Mutating a minibinder against a bacterial OsmC family protein

The target is a bacterial OsmC family protein: MSDQVAVKSKSHAEKYRVEINARTHKIQADEPNDKGGADTAGTPYELLSAALAACTSITVRMYAERKGWQTGQIGVDIDFETEKSVTKFKRRLSFENALPEEQRERLLAVANACPVHKVLTGTIAIETF

The starting design is an 80-residue minibinder: DADRRRRRRTRRRMIMIIAIDLYDDLIENGDDFPDADAGDDADQRLFDFLDAAAEEFVDRGDEEEVERELRRLLRRFLRS

Co-folded model of the target and the binder:
Amino acid sequence: MSDQVAVKSKSHAEKYRVEINARTHKIQADEPNDKGGADTAGTPYELLSAALAACTSITVRMYAERKGWQTGQIGVDIDFETEKSVTKFKRRLSFENALPEEQRERLLAVANACPVHKVLTGTIAIETF
Amino acid sequence: DADRRRRRRTRRRMIMIIAIDLYDDLIENGDDFPDADAGDDADQRLFDFLDAAAEEFVDRGDEEEVERELRRLLRRFLRS
């Protein structure tokens, strides 16, 4: 039994919806209509971007709370593009409250400490069985 | 198991956050260090050091000892 995996997924007969379970939480994926999907959920690349955005938001929130800095809502927007076999993730942080520039600069640097950032900038191996 | 690996990554992130806070505290208290946060590659050197330190301390249990050791290592790093 492999109860100890990070996620489990099932594809459905309908193109191309995928149901994913992360412990007790459900996540859906699909493809847009122009790729033959039903456009019922985000794409795999959108989910990858969502993972980076969520990890960044959480890490920055944790640091701001430790410092007692009042950020208000934290926004993290992710875009990416691939050029000459290099994929760049463009990450933009925004804060509802005005912050002194030195606090803002520190929070931008702290974004680099999020675990998903570390995974994406490290060496990755994928093994199939 | 996946739960243990998840908790380890969370603890690692908390150690990074603590270490960055301790770094800021050392700089603010006026210790005689080079101006390592002048902008360019200073943040990269700091985060590379912190990444190695987080791996060293992630499996240690005593938070007060971890913070004490982090402060000691940061002082040494800043003087290098």
């Amino acid at each position: 039994m492999s109860d100890q995996v990070a996620v489990k997924s099932k594809s459905h007969a309908e193109k191309y919806r995928v149901e994913i379970n992360a412990r007790t939480h459900k996540i859906q994926a699909d493809e847009p209509n122009d790729k033959g999907g039903a456009d019922t959920a985000g794409t795999p690349y959108e989910l990858l971007s969502a993972a980076l955005a969520a990890c960044t938001s959480i890490t920055v929130r944790m640091y701001a709370e430790r410092k007692g800095w009042q950020t208000g809502q934290i926004g993290v927007d992710i875009d990416f593009e691939t050029e000459k076999s290099v994929t760049k993730f463009k990450r933009r942080l925004s804060f509802e409250n005005a912050l002194p520039e030195e606090q803002r600069e520190r929070l931008l640097a702290v974004a680099n400490a999020c675990p998903v950032h570390k995974v994406l900038t490290g060496t990755i191996a994928i093994e199939t069985f | 198991d996946a739960d243990r690996r998840r908790r380890r990554r969370t603890r690692r992130r908390m150690i990074m956050i603590i270490a960055i806070d301790l770094y800021d505290d050392l700089i603010e208290n006026g210790d005689d260090f080079p101006d390592a946060d002048a902008g360019d590659d200073a943040d990269q050197r700091l985060f590379d050091f912190l990444d190695a330190a987080a791996e060293e301390f992630v499996d240690r249990g005593d938070e007060e000892e971890v913070e004490r050791e982090l402060r000691r290592l940061l002082r040494r790093f800043l003087r290098s």

Every structure and every effect on binding described here is predicted by computation, not measured.

What happens when the binder takes D1N, R13I and I17M? D1 has no steady contact, while on the first helix R13 hydrogen-bonds to target T59 and lies against M62 and P115, and I17 meets target T59, M62 and Y63. This candidate is predicted to bind much worse, so the starting design remains the parent, the best design so far. No reliable pose emerges; altering two neighbours on the same target patch may spoil the fit.

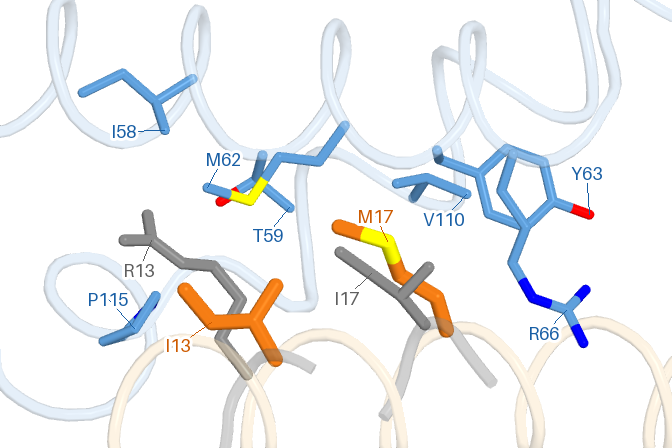
Binder mutations I17M and R13I near target T59, M62, Y63 and P115, with old side chains gray, new ones orange and target residues blue. In every panel, a dashed line is a polar contact in that particular model; only those that persist from model to model count as bonds in the text.

How do R9Q, D21N and D43G fare? Binder R9 grazes target P115, D21 forms salt bridges with target R66 and K67, and D43, on the binder's second helix, has no steady partner. Predicted binding is worse, and the binder cannot be placed with confidence. Removing the acid at 21 would end its salt bridges, but any of the three mutations could be responsible.

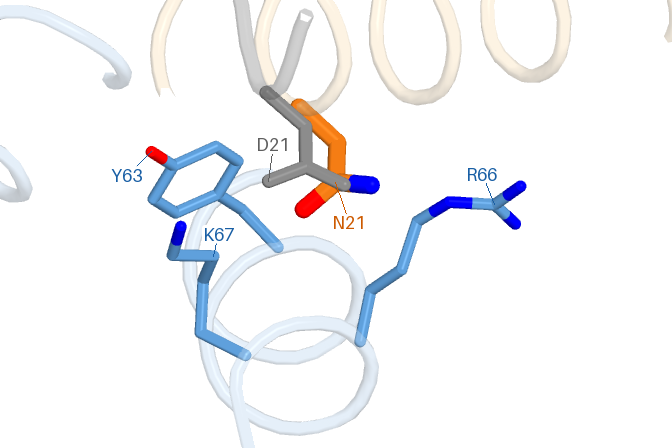
Binder mutation D21N beside target Y63, R66 and K67.

What comes of M16L and I18E? Binder M16 rests on target A113, and I18 just reaches target R66. The candidate is predicted to bind about as well as the parent, which stays. L16 keeps the A113 contact, E18 settles against R66, and binder F47 also reaches A113. These gains may be offset as binder R12 leaves target K118 and R13 loses its hydrogen bond.

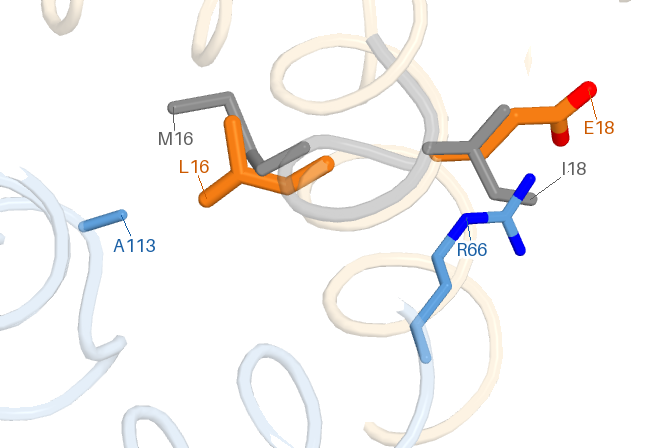
Binder mutations M16L and I18E with target A113 and R66.

Do R6E, R13D and I18L change the picture? Binder R6 lies against the like-charged target R23, R13 covers target T59, M62 and P115, and I18 brushes target R66. The combination is predicted to bind worse and gives no dependable pose. A short, charged aspartate plausibly suits the largely nonpolar patch at 13 poorly, outweighing any relief of repulsion at 6.

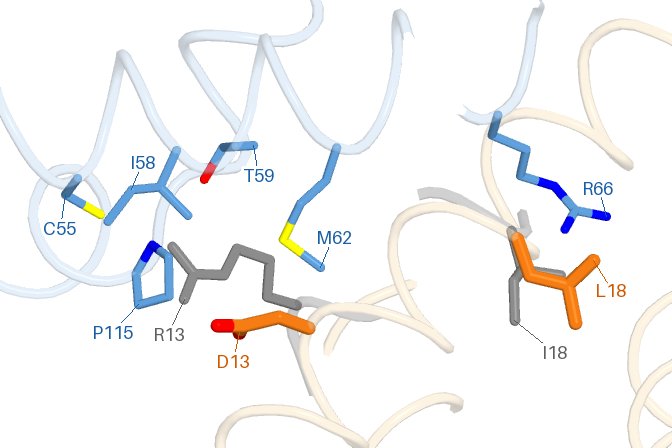
Binder mutations R13D and I18L near target T59, M62, R66 and P115.

What about M14E, I18M and D21A? Binder M14 and I18 only skim target M62 and R66 respectively, while D21 pairs with target R66 and K67. This candidate is predicted to bind better and becomes the parent. M18 and A21 both lie against R66, and binder D43 gains a salt bridge to target R106, although binder R12 and M16 lose their contacts. The salt bridges at 21 are evidently dispensable here, perhaps because nonpolar side chains fit well along the hydrocarbon stem of R66.

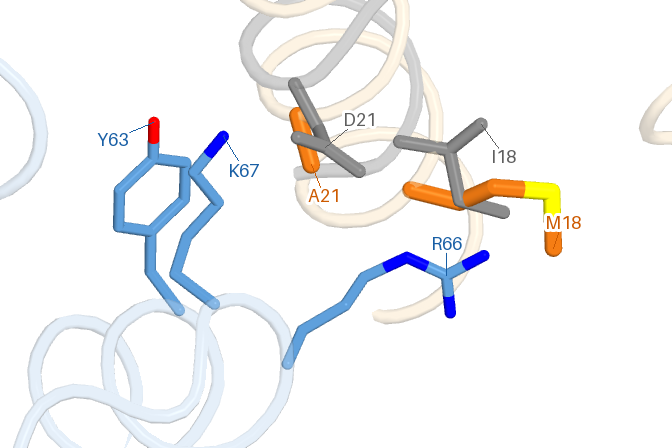
Binder mutations D21A and I18M beside target Y63, R66 and K67.

How does the new parent respond to E14K and I20N? Its E14 lightly touches target M62, and its I20 sits against target Y63. It is predicted to bind much worse, with no trustworthy pose. A likely cause is that polar asparagine cannot replace isoleucine against the aromatic ring, though the charge reversal at 14 may contribute.

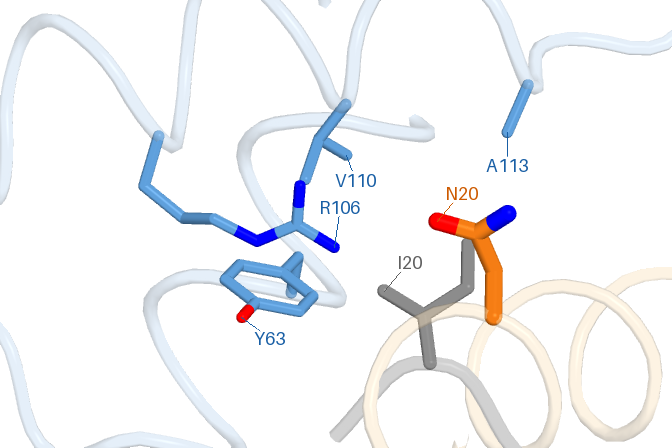
Binder mutation I20N among target Y63, R106, V110 and A113.

What follows from E14L and D24A? Binder E14 grazes target M62, whereas D24 hydrogen-bonds to target Y63 and forms a salt bridge with target R106. Computed binding is much worse, and the placement is uncertain. Alanine can make neither polar interaction, which suggests that D24 is an anchor, although it is not changed alone.

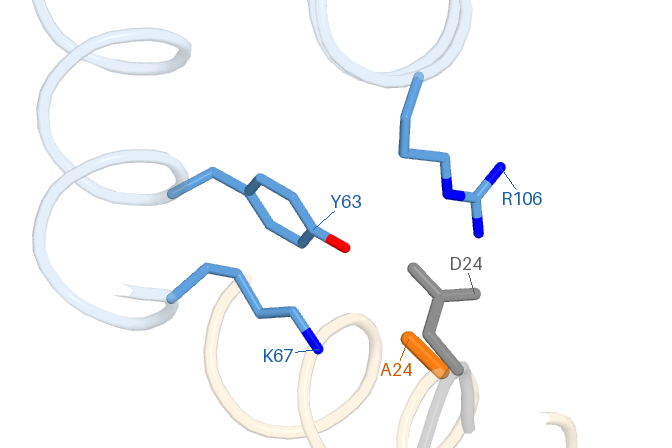
Binder mutation D24A, laid onto the parent's pose, with target Y63, K67 and R106.

Does it matter if the binder takes A2G and F47Y? A2 rests against target Q4 and V5, and F47, on the second helix, covers target A109, N112 and A113. The pair is predicted to bind much worse. G2 only brushes target D3, Y47 trades the packing for a hydrogen bond to the A109 backbone, and binder D43 loses target R106. The new bond seems poor compensation, and glycine may also loosen the start of the helix.

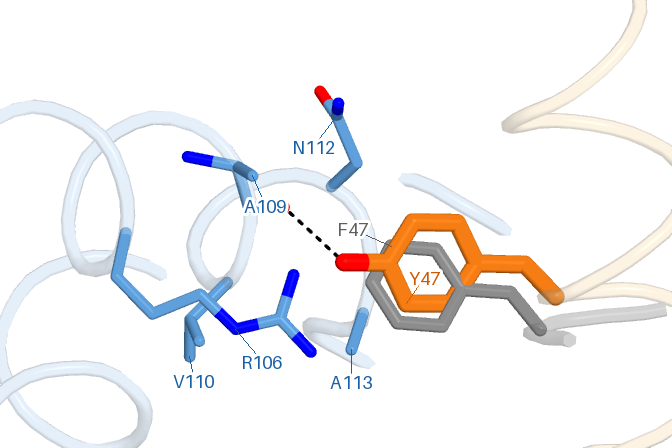
Binder mutation F47Y near target A109, N112 and A113.

What do F47E and D51E do together? Binder F47 lies on target A109, N112 and A113, while D51 leans on target K118 and forms a salt bridge with it. Predicted binding is essentially unchanged, and the parent is kept. Both glutamates pair with K118, and binder E14, I17 and A21 gain packing on target M62, T59 and Y63 respectively. These contacts may make up for losing the ring and the salt bridge from binder D43.

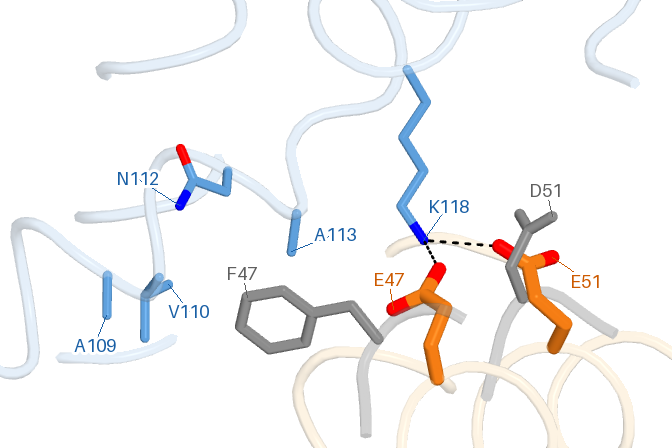
Binder mutations F47E and D51E with target A109, N112, A113 and K118.

And if the mutations are R6Y and F47A? Binder R6 adjoins target R23, and F47 covers target A109, N112 and A113. This candidate is predicted to bind worse. Y6 still meets R23, but A47 has no steady contact and the pose shifts. Binder E14, I17 and A21 gain packing, while D43 loses its salt bridge and D51 its packing on target K118. Alanine probably offers too little in place of the ring.

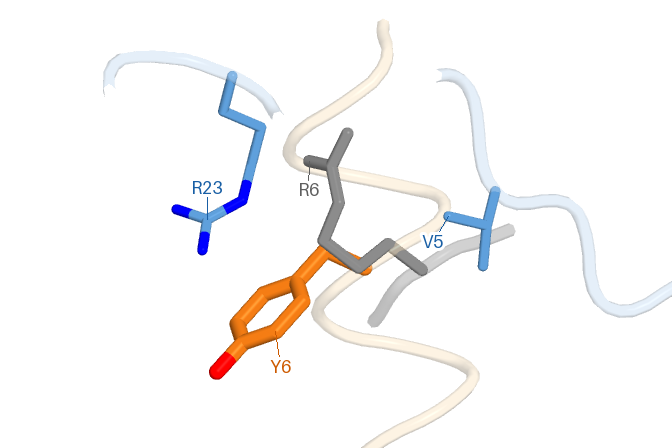
Binder mutation R6Y beside target V5 and R23.

Where do R13W and V58A lead? Binder R13 hydrogen-bonds to target T59 and touches M62 and P115; binder V58 has no steady contact. Binding is predicted to be better, and both mutations pass into the new parent. W13 preserves the arginine's contacts, hydrogen bond included, and extends to target C55 and I58. Binder E14, I17 and A21 also gain packing. Tryptophan's broad ring and NH group appear well suited to a nonpolar patch with a hydroxyl in it, though a contribution from V58A cannot be excluded.

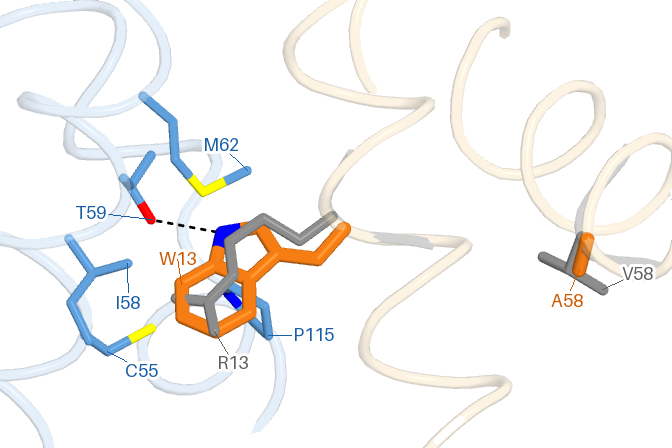
Binder mutations R13W and V58A, with target C55, I58, T59, M62 and P115.

What is the effect of A2I, W13P and D43R? Binder A2 touches target Q4, W13 fills the patch around target T59, and D43 pairs with target R106. The candidate is predicted to bind much worse and has no convincing pose. Proline removes the ring and tends to break helices, while arginine at 43 would face another positive charge; either could explain the loss.

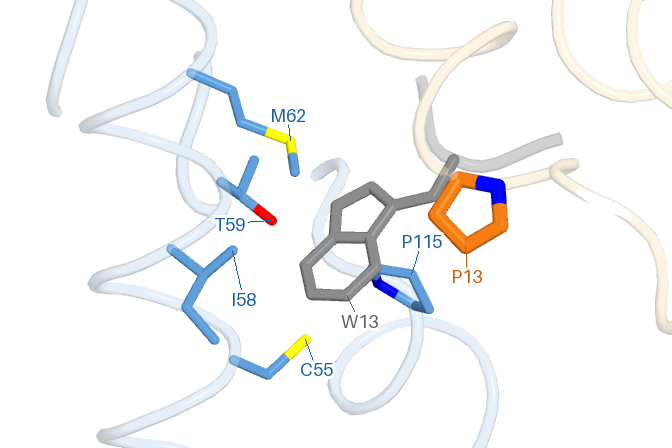
Binder mutation W13P facing target C55, I58, T59, M62 and P115.

How do A2F, R5E and D24N compare with the parent? Binder A2 rests on target Q4, which R5 only grazes, and D24 holds target Y63 and R106. The prediction is for worse binding. F2 spreads over target Q4, V5 and A6, and E5 has no steady partner. N24 keeps the hydrogen bond to Y63 and touches R106, but neither it nor binder D43 forms a salt bridge there. The lost charge pairing probably outweighs the added packing.

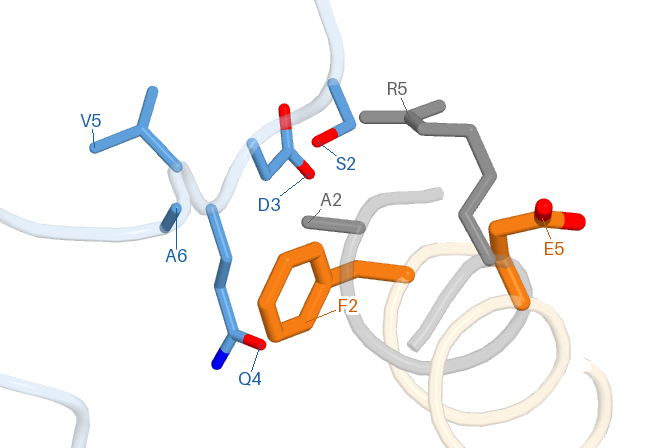
Binder mutations A2F and R5E near target Q4, V5 and A6.

What if D24N comes with D25E and F47H instead? Binder D24 engages target Y63 and R106, D25 pairs with target K67, and F47 lies on target N112 and A113. This too is predicted to bind worse. N24 again keeps its hydrogen bond without the salt bridge, E25 hardly reaches K67, and H47 only skims target K118. Binder E28 takes over from D43 in pairing with R106, apparently too little to offset the other losses.

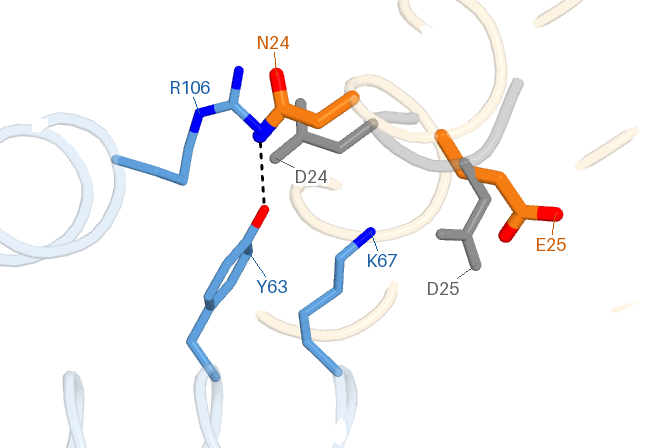
Binder mutations D24N and D25E with target Y63, K67 and R106.

How does the binder fare with D1H, A2H and A21E? D1 has no steady contact, A2 meets target Q4, and A21 sits against target Y63 and R66. It is predicted to bind much worse. Neither histidine holds the target. E21 gains a salt bridge to R66 and touches target K67, but binder R6, I17 and D25 lose contacts with target R23, T59 and K67 respectively. The longer side chain at 21 may crowd its neighbours, and the detached tip may add to the cost.

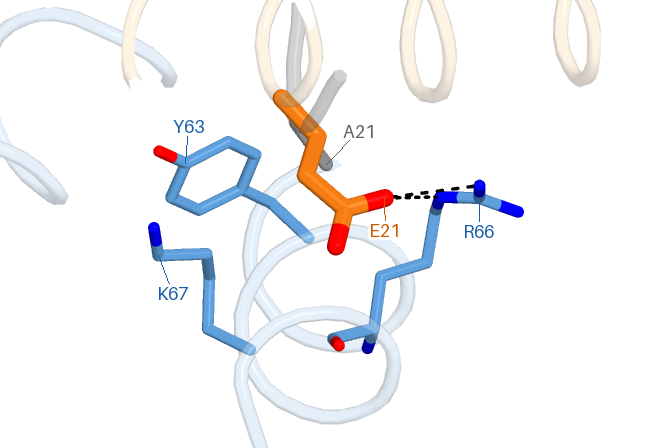
Binder mutation A21E beside target Y63, R66 and K67.

What do D3P and D51E bring? Binder D3 has no steady partner, and D51 forms a salt bridge with target K118. Modelled binding is worse. E51 keeps that bridge and adds packing, but binder A2 leaves target Q4, hinting that proline disturbs the start of the first helix.

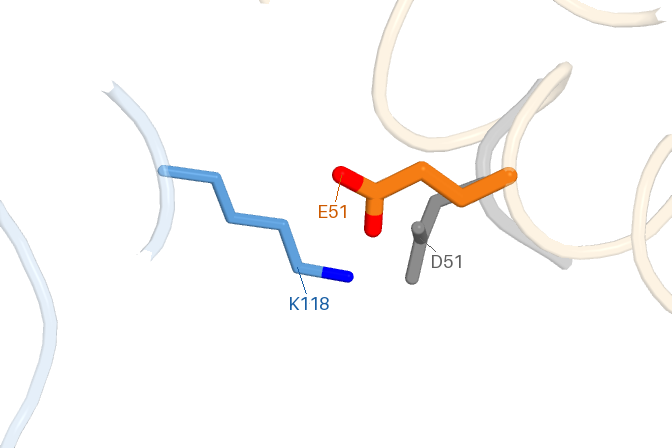
Binder mutation D51E next to target K118.

And D3P together with D25S? Binder D3 makes no lasting contact, while D25 pairs with target K67. The candidate is predicted to bind worse. S25 scarcely reaches K67, and binder A2 again loses target Q4. The repeated loss points toward the proline, and the missing salt bridge may matter as well.

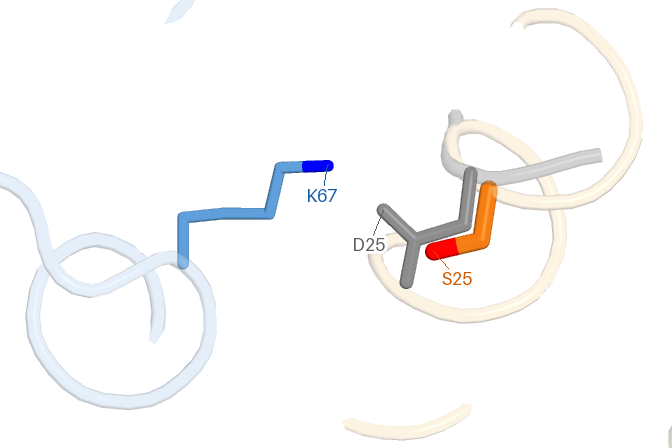
Binder mutation D25S next to target K67.

What results from D41R and R71E, on the binder's second and third helices? Neither original residue has a steady target contact. This candidate is predicted to bind better and becomes the parent. The new residues make no steady contact either, so direct interactions at these positions do not explain the gain.

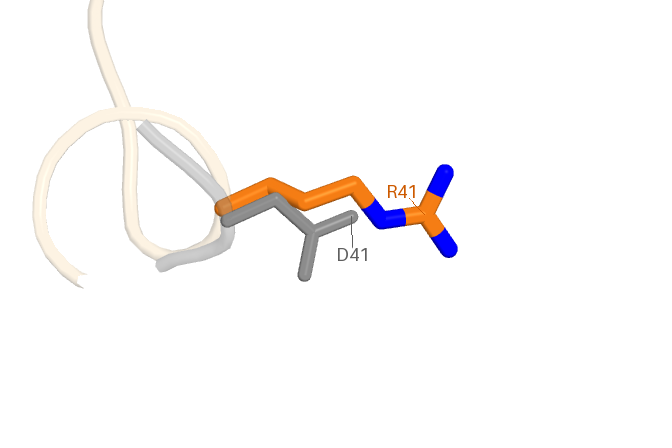
Binder mutation D41R, with no target residue close enough to draw.

That candidate is the best overall. It carries R13W, M14E, I18M, D21A, D41R, V58A and R71E, has a confidently modelled interface, and is predicted to bind much better than the starting design.

Its sequence is: DADRRRRRRTRRWEIMIMAIALYDDLIENGDDFPDADAGDRADQRLFDFLDAAAEEFADRGDEEEVERELERLLRRFLRS

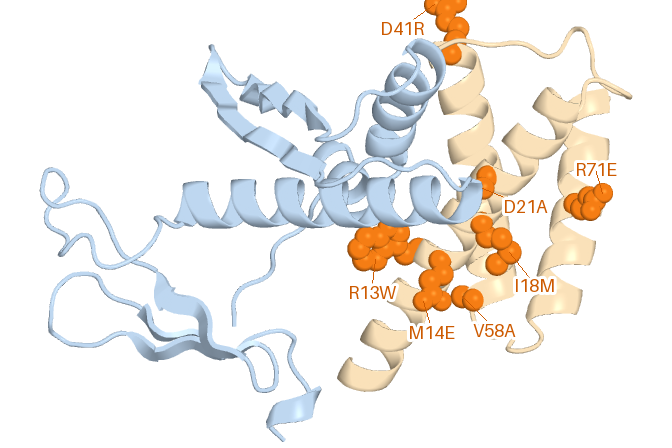
The whole final complex, with the target pale blue, the binder pale orange and side chains that differ from the start as orange spheres.

For this target, the predictions favor a largely nonpolar face on the binder's first helix. Tryptophan at 13 covers target C55, I58, M62 and P115 and hydrogen-bonds to T59. Isoleucines at 17 and 20 meet target Y63, methionine at 18 lies along target R66, and a small alanine at 21 touches both. Acids surround this core: binder D24 engages target Y63 and R106, D43 also pairs with R106, D25 and E28 with target K67, D51 with target K118, and E63 with target R66. At the edges, the predictions favor alanine at 2 against target Q4 and V5, and phenylalanine at 47 against target N112 and A113, although glutamate at 47 is tolerated alongside D51E.

Because the mutations come in groups, the warnings are inferences. The predictions disfavor proline in the first helix, shorter side chains at 13, a polar residue at 20, glutamate at 21, and loss of the acid at 24, 25 or 43. A new hydrogen bond or salt bridge is not enough to expect better binding when it comes at the expense of contacts already in place.